Mutations in a minibinder against a BadM/Rrf2 family regulator

The target is a BadM/Rrf2 family transcriptional regulator from Cyanobacteriota.

Target sequence: MQMKILRSPVSYSLLPAPYSLLKIFSLVELSCKSEYAILALLELATHYESGEPLQIRQIAVQKNIPDRYLEQLLATLRRGGLVKSVRGSKGGYLLAQEPWKINLFDVLVCLEGIDVHKCEDQVKSPSADQAILEEIWTEVRENANLVLKKYTLADICEKRNSRQQLDIMYYI

Starting binder sequence: PESLEEFFDRNFDNIFFFFADKMGPEEFERYYAGEKGDLSEDERRERLFRLMQRYLEQGDEELLLFLRALQ

Here is the predicted structure of the unmutated complex.
Amino acid sequence: MQMKILRSPVSYSLLPAPYSLLKIFSLVELSCKSEYAILALLELATHYESGEPLQIRQIAVQKNIPDRYLEQLLATLRRGGLVKSVRGSKGGYLLAQEPWKINLFDVLVCLEGIDVHKCEDQVKSPSADQAILEEIWTEVRENANLVLKKYTLADICEKRNSRQQLDIMYYI
Amino acid sequence: PESLEEFFDRNFDNIFFFFADKMGPEEFERYYAGEKGDLSEDERRERLFRLMQRYLEQGDEELLLFLRALQ
């Protein structure tokens, strides 16, 4: 059972905090778009060694992603250089790079968004308190980025394989 | 001044994911692709455009804030 992560929990009317602080909270959560994109990439990574392209339907069924959502995600990921398409009756999608070369930070940058949100909210003359808060939340973002850079698609596949081995041991 | 249609076309991807996430991906799929999944690309785009118009007419605050951030 996957835990549901809150998506777009932003409520601008409820908090006294500045707008930029509210945006920081939304960056920590894994969005539906990001989750589906990572799941799709993991399916491609799982089949990387076979060299066989996967069709949208194969990915959608395996990862339980609606077909048109997945179509739009794959288009975005292709423009970002993480997937490529192959034409023909045996066509489909492939990773454009080795799974051990694609980390989660690369994926989120491709989808636009984990590290750019402060530029719009910079005040020309922030208060000392605002400046201090911005420094703290910059540190939060930098540490989040470091964590995302630690894990490649290959690492996630290996973690899944290890958990499946534990499940088998339970039944033996 | 940019028409609503031109704004929609320029921002299609962002609007798509906004509504897909807002409605939940499965409910959005049923609306966007139709019950049988038999809608053409033009029909799907028209449905998303109409959805955006409806939420704008209702004054949906979340959509208004989102669209402002796109400009």

All structures and binding effects described here come from computation, not experiment.

The first variant puts proline in place of Ala20, in the binder's first helix, and comes out behind the starting design in the prediction. The alanine rests against target Tyr69, whereas the proline variant cannot be placed reliably on the target. Proline lacks the amide hydrogen that helical hydrogen bonding needs, so it probably distorts this part of the helix. The starting design remains the running best.

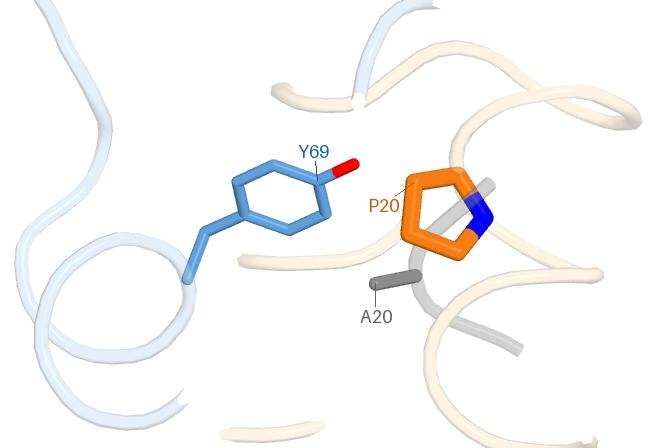
Proline in place of Ala20 near target Tyr69, with the old side chain gray, the new one orange and target residues blue. These views use one predicted model apiece and draw its polar contacts as dashes; some don't hold up in repeat predictions, and the text doesn't count them.

Glutamate in place of Asp21, one residue along the same helix, is predicted to be neutral. The aspartate hydrogen-bonds to target Tyr69; the longer glutamate gives that up and only grazes target Ser31. Meanwhile the binder moves, and its Glu29 gains a hydrogen bond to the Tyr69 backbone. Loss and gain may cancel, and the mutation is not kept.

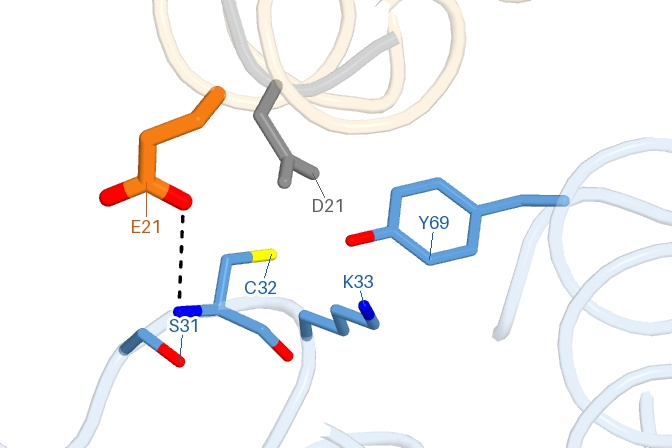
Glutamate in place of Asp21, with target Ser31, Cys32, Lys33 and Tyr69.

With glutamate in place of Pro25, in the binder's second helix, computed binding goes down. The proline ring nestles against target Cys32, Tyr36 and Tyr69, and without it no dependable binding mode emerges. A sulfur and two aromatic rings suit a compact nonpolar partner and likely offer a carboxylate little in return for shedding its water. Pro25 stays.

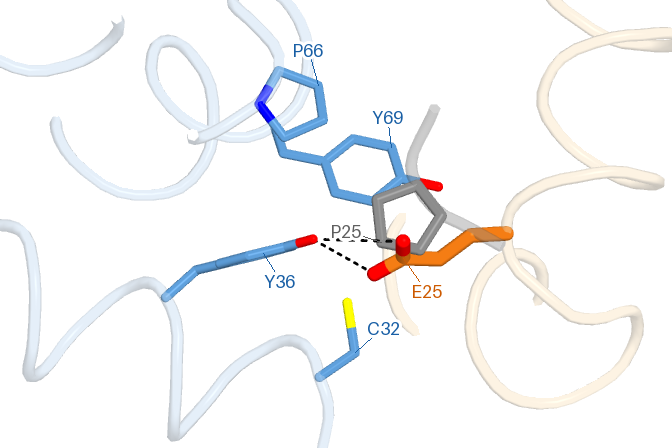
Glutamate in place of Pro25, with target Cys32, Tyr36, Pro66 and Tyr69.

Arginine in place of Glu26, also in the second helix, comes out ahead in the prediction. The glutamate merely brushes target Pro66. Arginine lies against both Asn64 and Pro66 in that target loop and hydrogen-bonds to the side chain and backbone of Asn64. Its long aliphatic stem, tipped with hydrogen-bond donors, seems well matched to a loop with accessible oxygens. This variant becomes the running best.

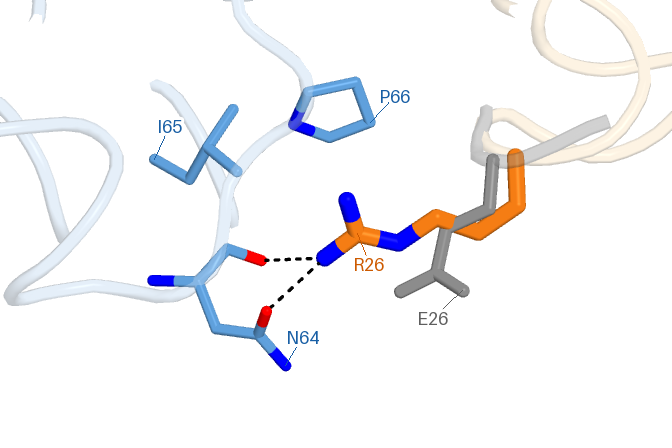
Arginine in place of Glu26, with target Asn64, Ile65 and Pro66.

Glutamate in place of Pro25 is now tried beside the binder's new Arg26, and is predicted to be strongly deleterious. The proline's fit against target Cys32, Tyr36 and Tyr69 again gives way to an uncertain complex. A neighbouring positive charge apparently does not make an acid acceptable here, and the running best is unchanged.

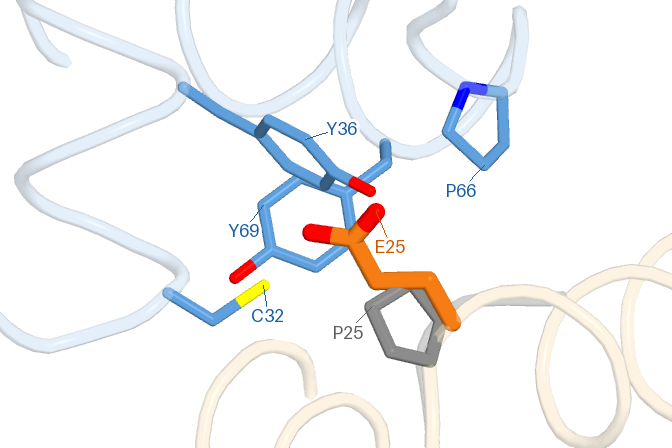
Glutamate in place of Pro25, laid onto the earlier design's pose, with target Cys32, Tyr36, Pro66 and Tyr69.

With leucine in place of Glu29, in the binder's second helix, the modelled interface deteriorates sharply. The glutamate lies against target Pro66 and Arg68 and hydrogen-bonds to the backbone of Asp67 and Arg68, where a target helix begins. The free amide groups at the start of a helix make a natural site for a carboxylate. Leucine cannot accept those bonds, which may be why the variant finds no convincing position. Glu29 is retained.

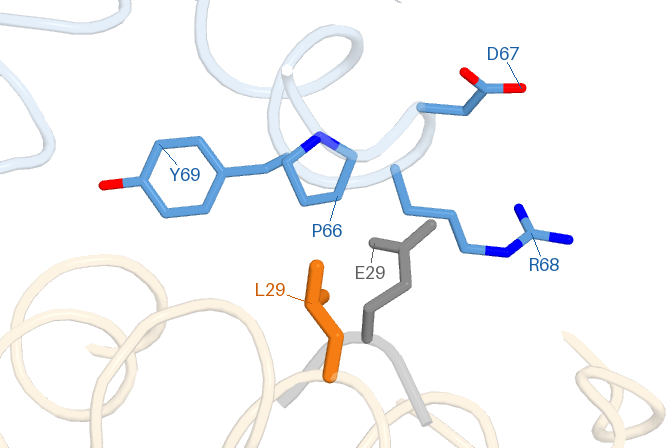
Leucine in place of Glu29, with target Pro66, Asp67, Arg68 and Tyr69.

Glutamate in place of Asp21 is now tried with the binder's Arg26 present, and computed binding goes up. As before, a hydrogen bond to target Tyr69 is exchanged for a glancing contact with target Ser31. The binder shifts, and Arg26 loses its bond to the side chain of target Asn64. These changes do not explain the gain, but the result shows that a mutation can fare differently on a different background. The running best now carries Glu21 and Arg26.

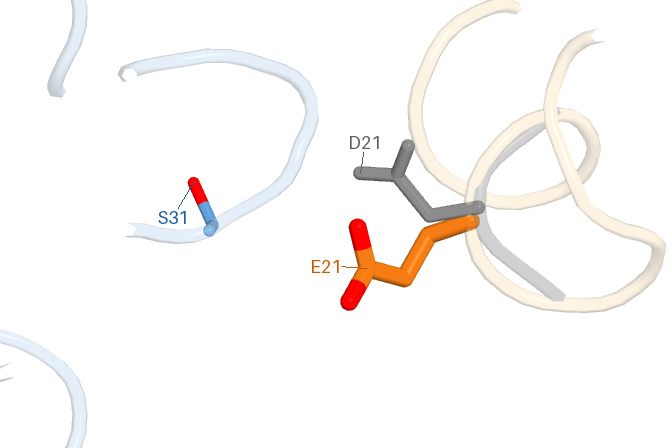
Glutamate in place of Asp21 near target Ser31, with the old binder laid onto the new pose.

Aspartate in place of Glu29 comes out far behind in the prediction. In the running best, this binder glutamate bonds to the backbone of target Asp67, Arg68 and Tyr69 and leans on Pro66 and Arg68. Aspartate keeps only the Pro66 contact, and although the binder moves and its Arg26 regains a fuller hold on target Asn64, that does not compensate. With the same charge but one methylene fewer, aspartate probably lacks the reach. Glutamate stays.

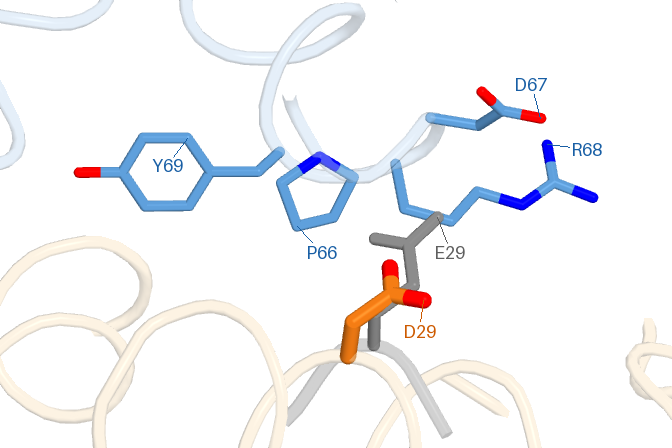
Aspartate in place of Glu29, with target Pro66, Asp67, Arg68 and Tyr69.

The next variant has tryptophan in place of Phe17, in the binder's first helix, and computed binding goes down steeply. The phenyl ring sits among target Lys33, Tyr69, Gln72 and Leu73, while the tryptophan variant has no well-defined placement. Both residues are aromatic, so the likely problem is fitting the larger indole into a space bounded on several sides. Phe17 is kept.

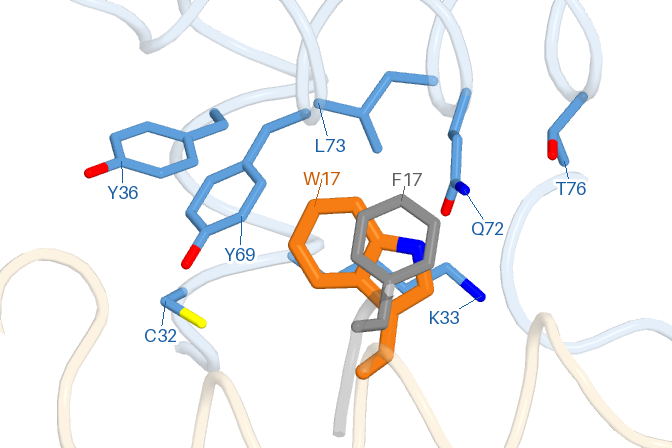
Tryptophan in place of Phe17, with target residues including Lys33, Tyr69, Gln72 and Leu73.

Valine in place of Arg26 is predicted to be deleterious. At this stage the binder's arginine hydrogen-bonds to target Tyr36 and the Asn64 backbone and rests on Pro66. Valine only skims Pro66, and the binder changes position. Like the original glutamate, it has no side-chain donor and hardly engages the loop, which suggests that length and hydrogen bonding are what make arginine useful. Arg26 remains.

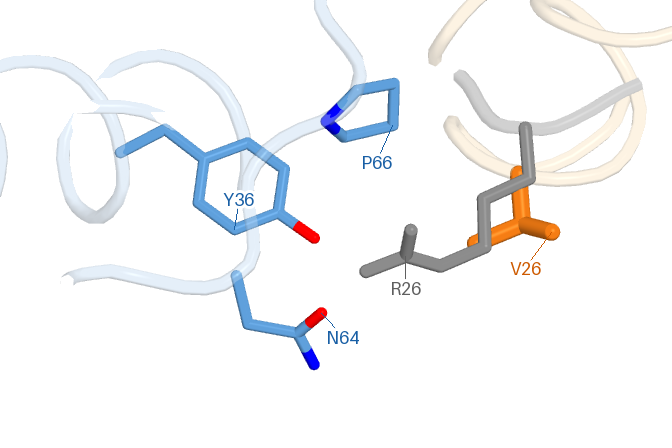
Valine in place of Arg26, with target Tyr36, Asn64 and Pro66.

With glutamine in place of Arg44, in the binder's third helix, the modelled interface deteriorates. Arg44 lies against target Arg68, bringing two positive charges close together. Glutamine removes that apparent conflict but also most of the contact, and the binder shifts. Arginines can stack despite their charge, so the packing may be worth more than the repulsion costs. The running best keeps Arg44.

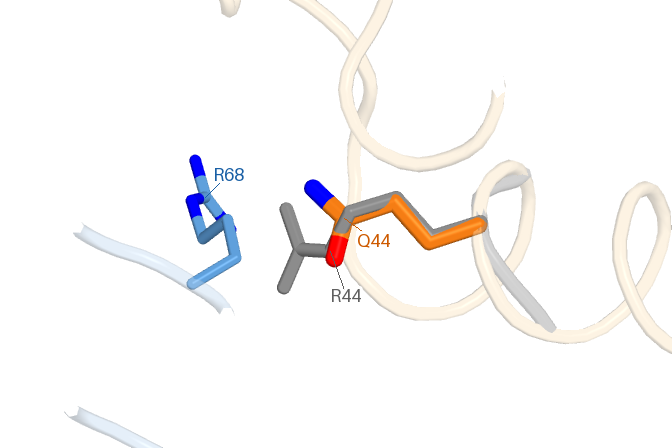
Glutamine in place of Arg44 near target Arg68, with the old binder laid onto the new pose.

Aspartate in place of Gly37, in the loop between the binder's second and third helices, is predicted to be beneficial. Glycine scarcely reaches target Arg68, whereas aspartate forms a salt bridge with it as the binder adjusts its position. The new carboxylate also comes near target Asp67, but the attraction appears to outweigh that repulsion. Asp37 joins Glu21 and Arg26 in the running best.

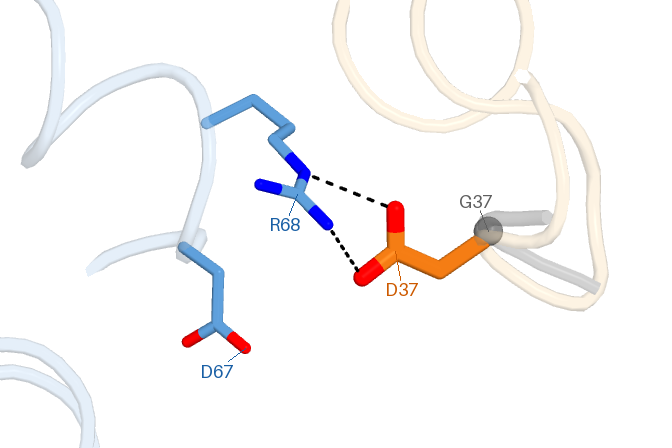
Aspartate in place of Gly37, with target Asp67 and Arg68.

Alanine in place of Glu41, in the binder's third helix, leaves computed binding about where it was. Neither side chain makes a lasting contact with the target, so although the binder moves, there seems to be little at this position to lose. The mutation is not carried forward.

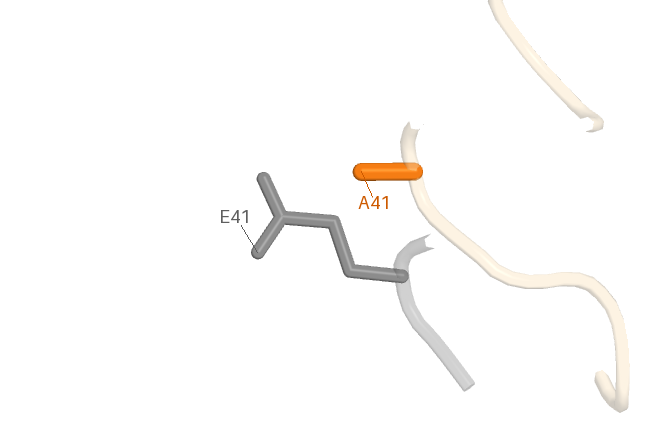
Alanine in place of Glu41, with no target residue near enough to draw.

With glycine in place of Ala20, in the binder's first helix, the modelled interface improves. Removing the methyl group weakens the contact with target Tyr69, but the binder's adjacent Glu21 now settles against target Ser31 and Cys32 and hydrogen-bonds to the Cys32 backbone. Glycine usually costs helix stability. Here the extra room or flexibility may help its neighbour engage, something the rigid proline tried earlier would not offer. Gly20 enters the running best.

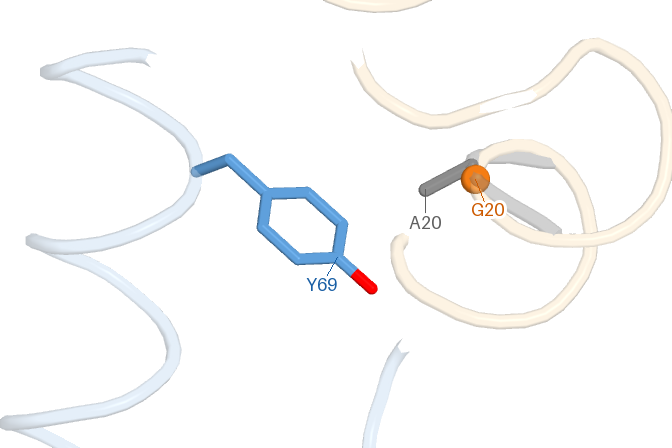
Glycine in place of Ala20 near target Tyr69, with the old binder laid onto the new pose.

Tyrosine in place of Arg44 comes out behind in the prediction. The ring still lies against target Arg68, but the binder shifts: its Asp37 loses the salt bridge to Arg68, its Glu41 forms one instead, and its Phe12 leaves target Gln72. Packing at position 44 is evidently not enough. Since glutamine also moves the binder, arginine may help set an orientation that serves the other contacts, and it stays.

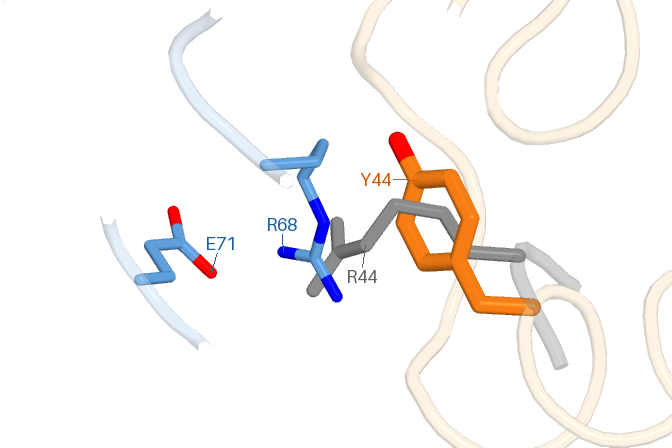
Tyrosine in place of Arg44, with target Arg68 and Glu71.

Serine in place of Tyr32, in the binder's second helix, is predicted to be highly deleterious. The tyrosine lies alongside target Arg68, while serine makes no persistent contact. Binder Phe12 also parts from target Gln72, and binder Asp37 no longer sits close to target Asp67. Any relief of that repulsion seems minor beside the lost packing, as an aromatic ring gives an arginine a broad surface that serine cannot supply. Tyr32 is retained.

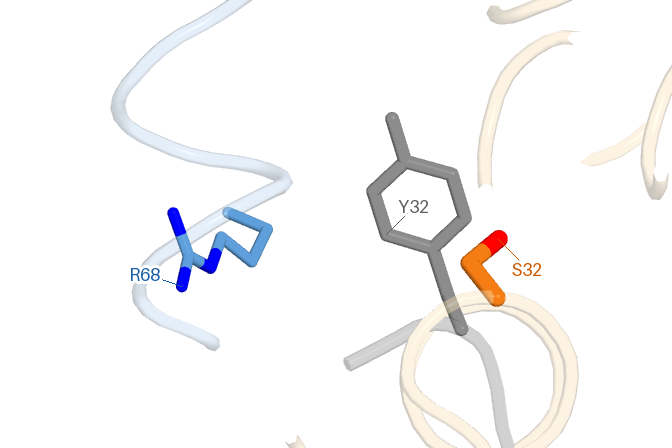
Serine in place of Tyr32, with target Arg68.

Serine in place of Asp13, in the binder's first helix, comes out roughly level in the prediction. The aspartate hydrogen-bonds to target Gln72 and Thr76 and forms a salt bridge with Arg79. Serine manages only a hydrogen bond to Arg79, and binder Phe12 loses its contact with Gln72. The contacts alone would suggest a penalty; perhaps water competes well for these polar groups, leaving them little net value. The running best keeps Asp13.

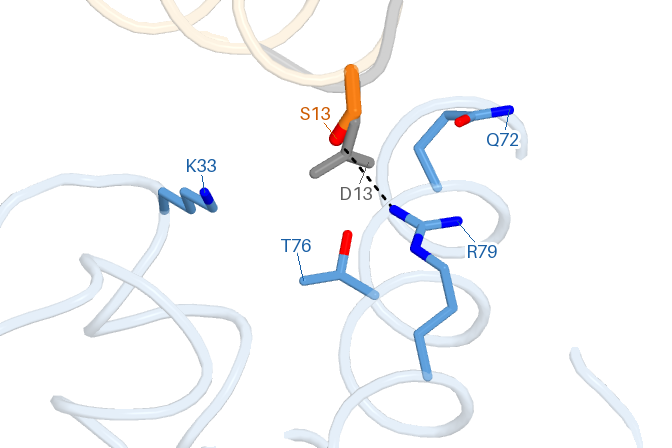
Serine in place of Asp13, with target Lys33, Gln72, Thr76 and Arg79.

Arginine in place of Glu61, in the binder's fourth helix, is predicted to be neutral. Neither residue engages the target consistently, which probably explains why even a charge reversal makes little difference. The mutation is not adopted.

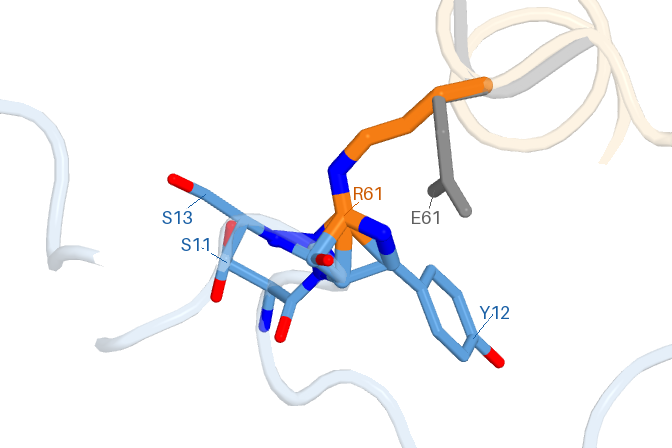
Arginine in place of Glu61, with target Ser11, Tyr12 and Ser13 and the old binder laid onto the new pose.

The best design overall has glycine in place of Ala20, glutamate in place of Asp21, arginine in place of Glu26 and aspartate in place of Gly37. It comes out far ahead of the starting design in the prediction, and its interface is modelled with confidence.

Final binder sequence: PESLEEFFDRNFDNIFFFFGEKMGPREFERYYAGEKDDLSEDERRERLFRLMQRYLEQGDEELLLFLRALQ

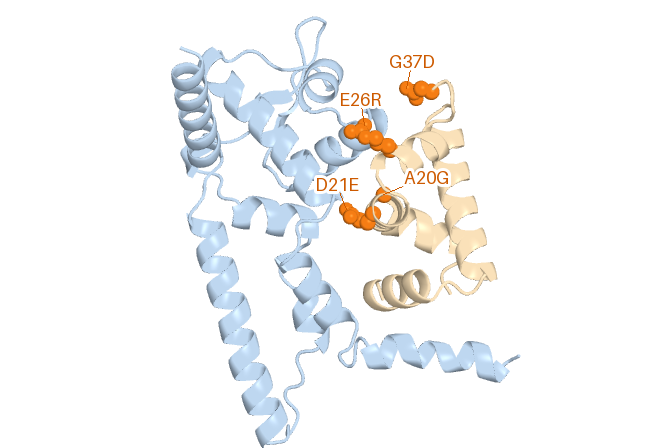
The whole final complex, with the target pale blue, the binder pale orange and the side chains that differ from the start as orange spheres.

The predictions favor a binder that covers the target helix running from Asp67 through Arg79, with snug nonpolar side chains around Tyr69. Binder Phe17 fits among target Lys33, Tyr69, Gln72 and Leu73, and binder Pro25 against target Cys32, Tyr36 and Tyr69. The binder's Phe12 and Phe16 add packing on this helix, though neither is tested by mutation. At the start of the helix, the preference is for glutamate at binder position 29, long enough to bring its carboxylate to the backbone. Target Arg68 is best served by an aromatic ring at binder position 32, an acid at 37 and, despite the like charge, arginine at 44.

Beside this core, the predictions favor a long hydrogen-bond donor at binder position 26 for the target loop at Asn64 and Pro66. With that arginine present, they also favor glutamate at binder position 21 and then glycine at 20; in the final model the glutamate bonds to the backbone of target Cys32 and Lys33. Binder positions 13, 41 and 61 each tolerate the one mutation tried. For computed binding, the things to avoid in the binder are proline at 20, a bulkier ring at 17, an acid at 25, a shorter or nonpolar side chain at 29, small residues at 26 or 32, and glutamine or tyrosine at 44.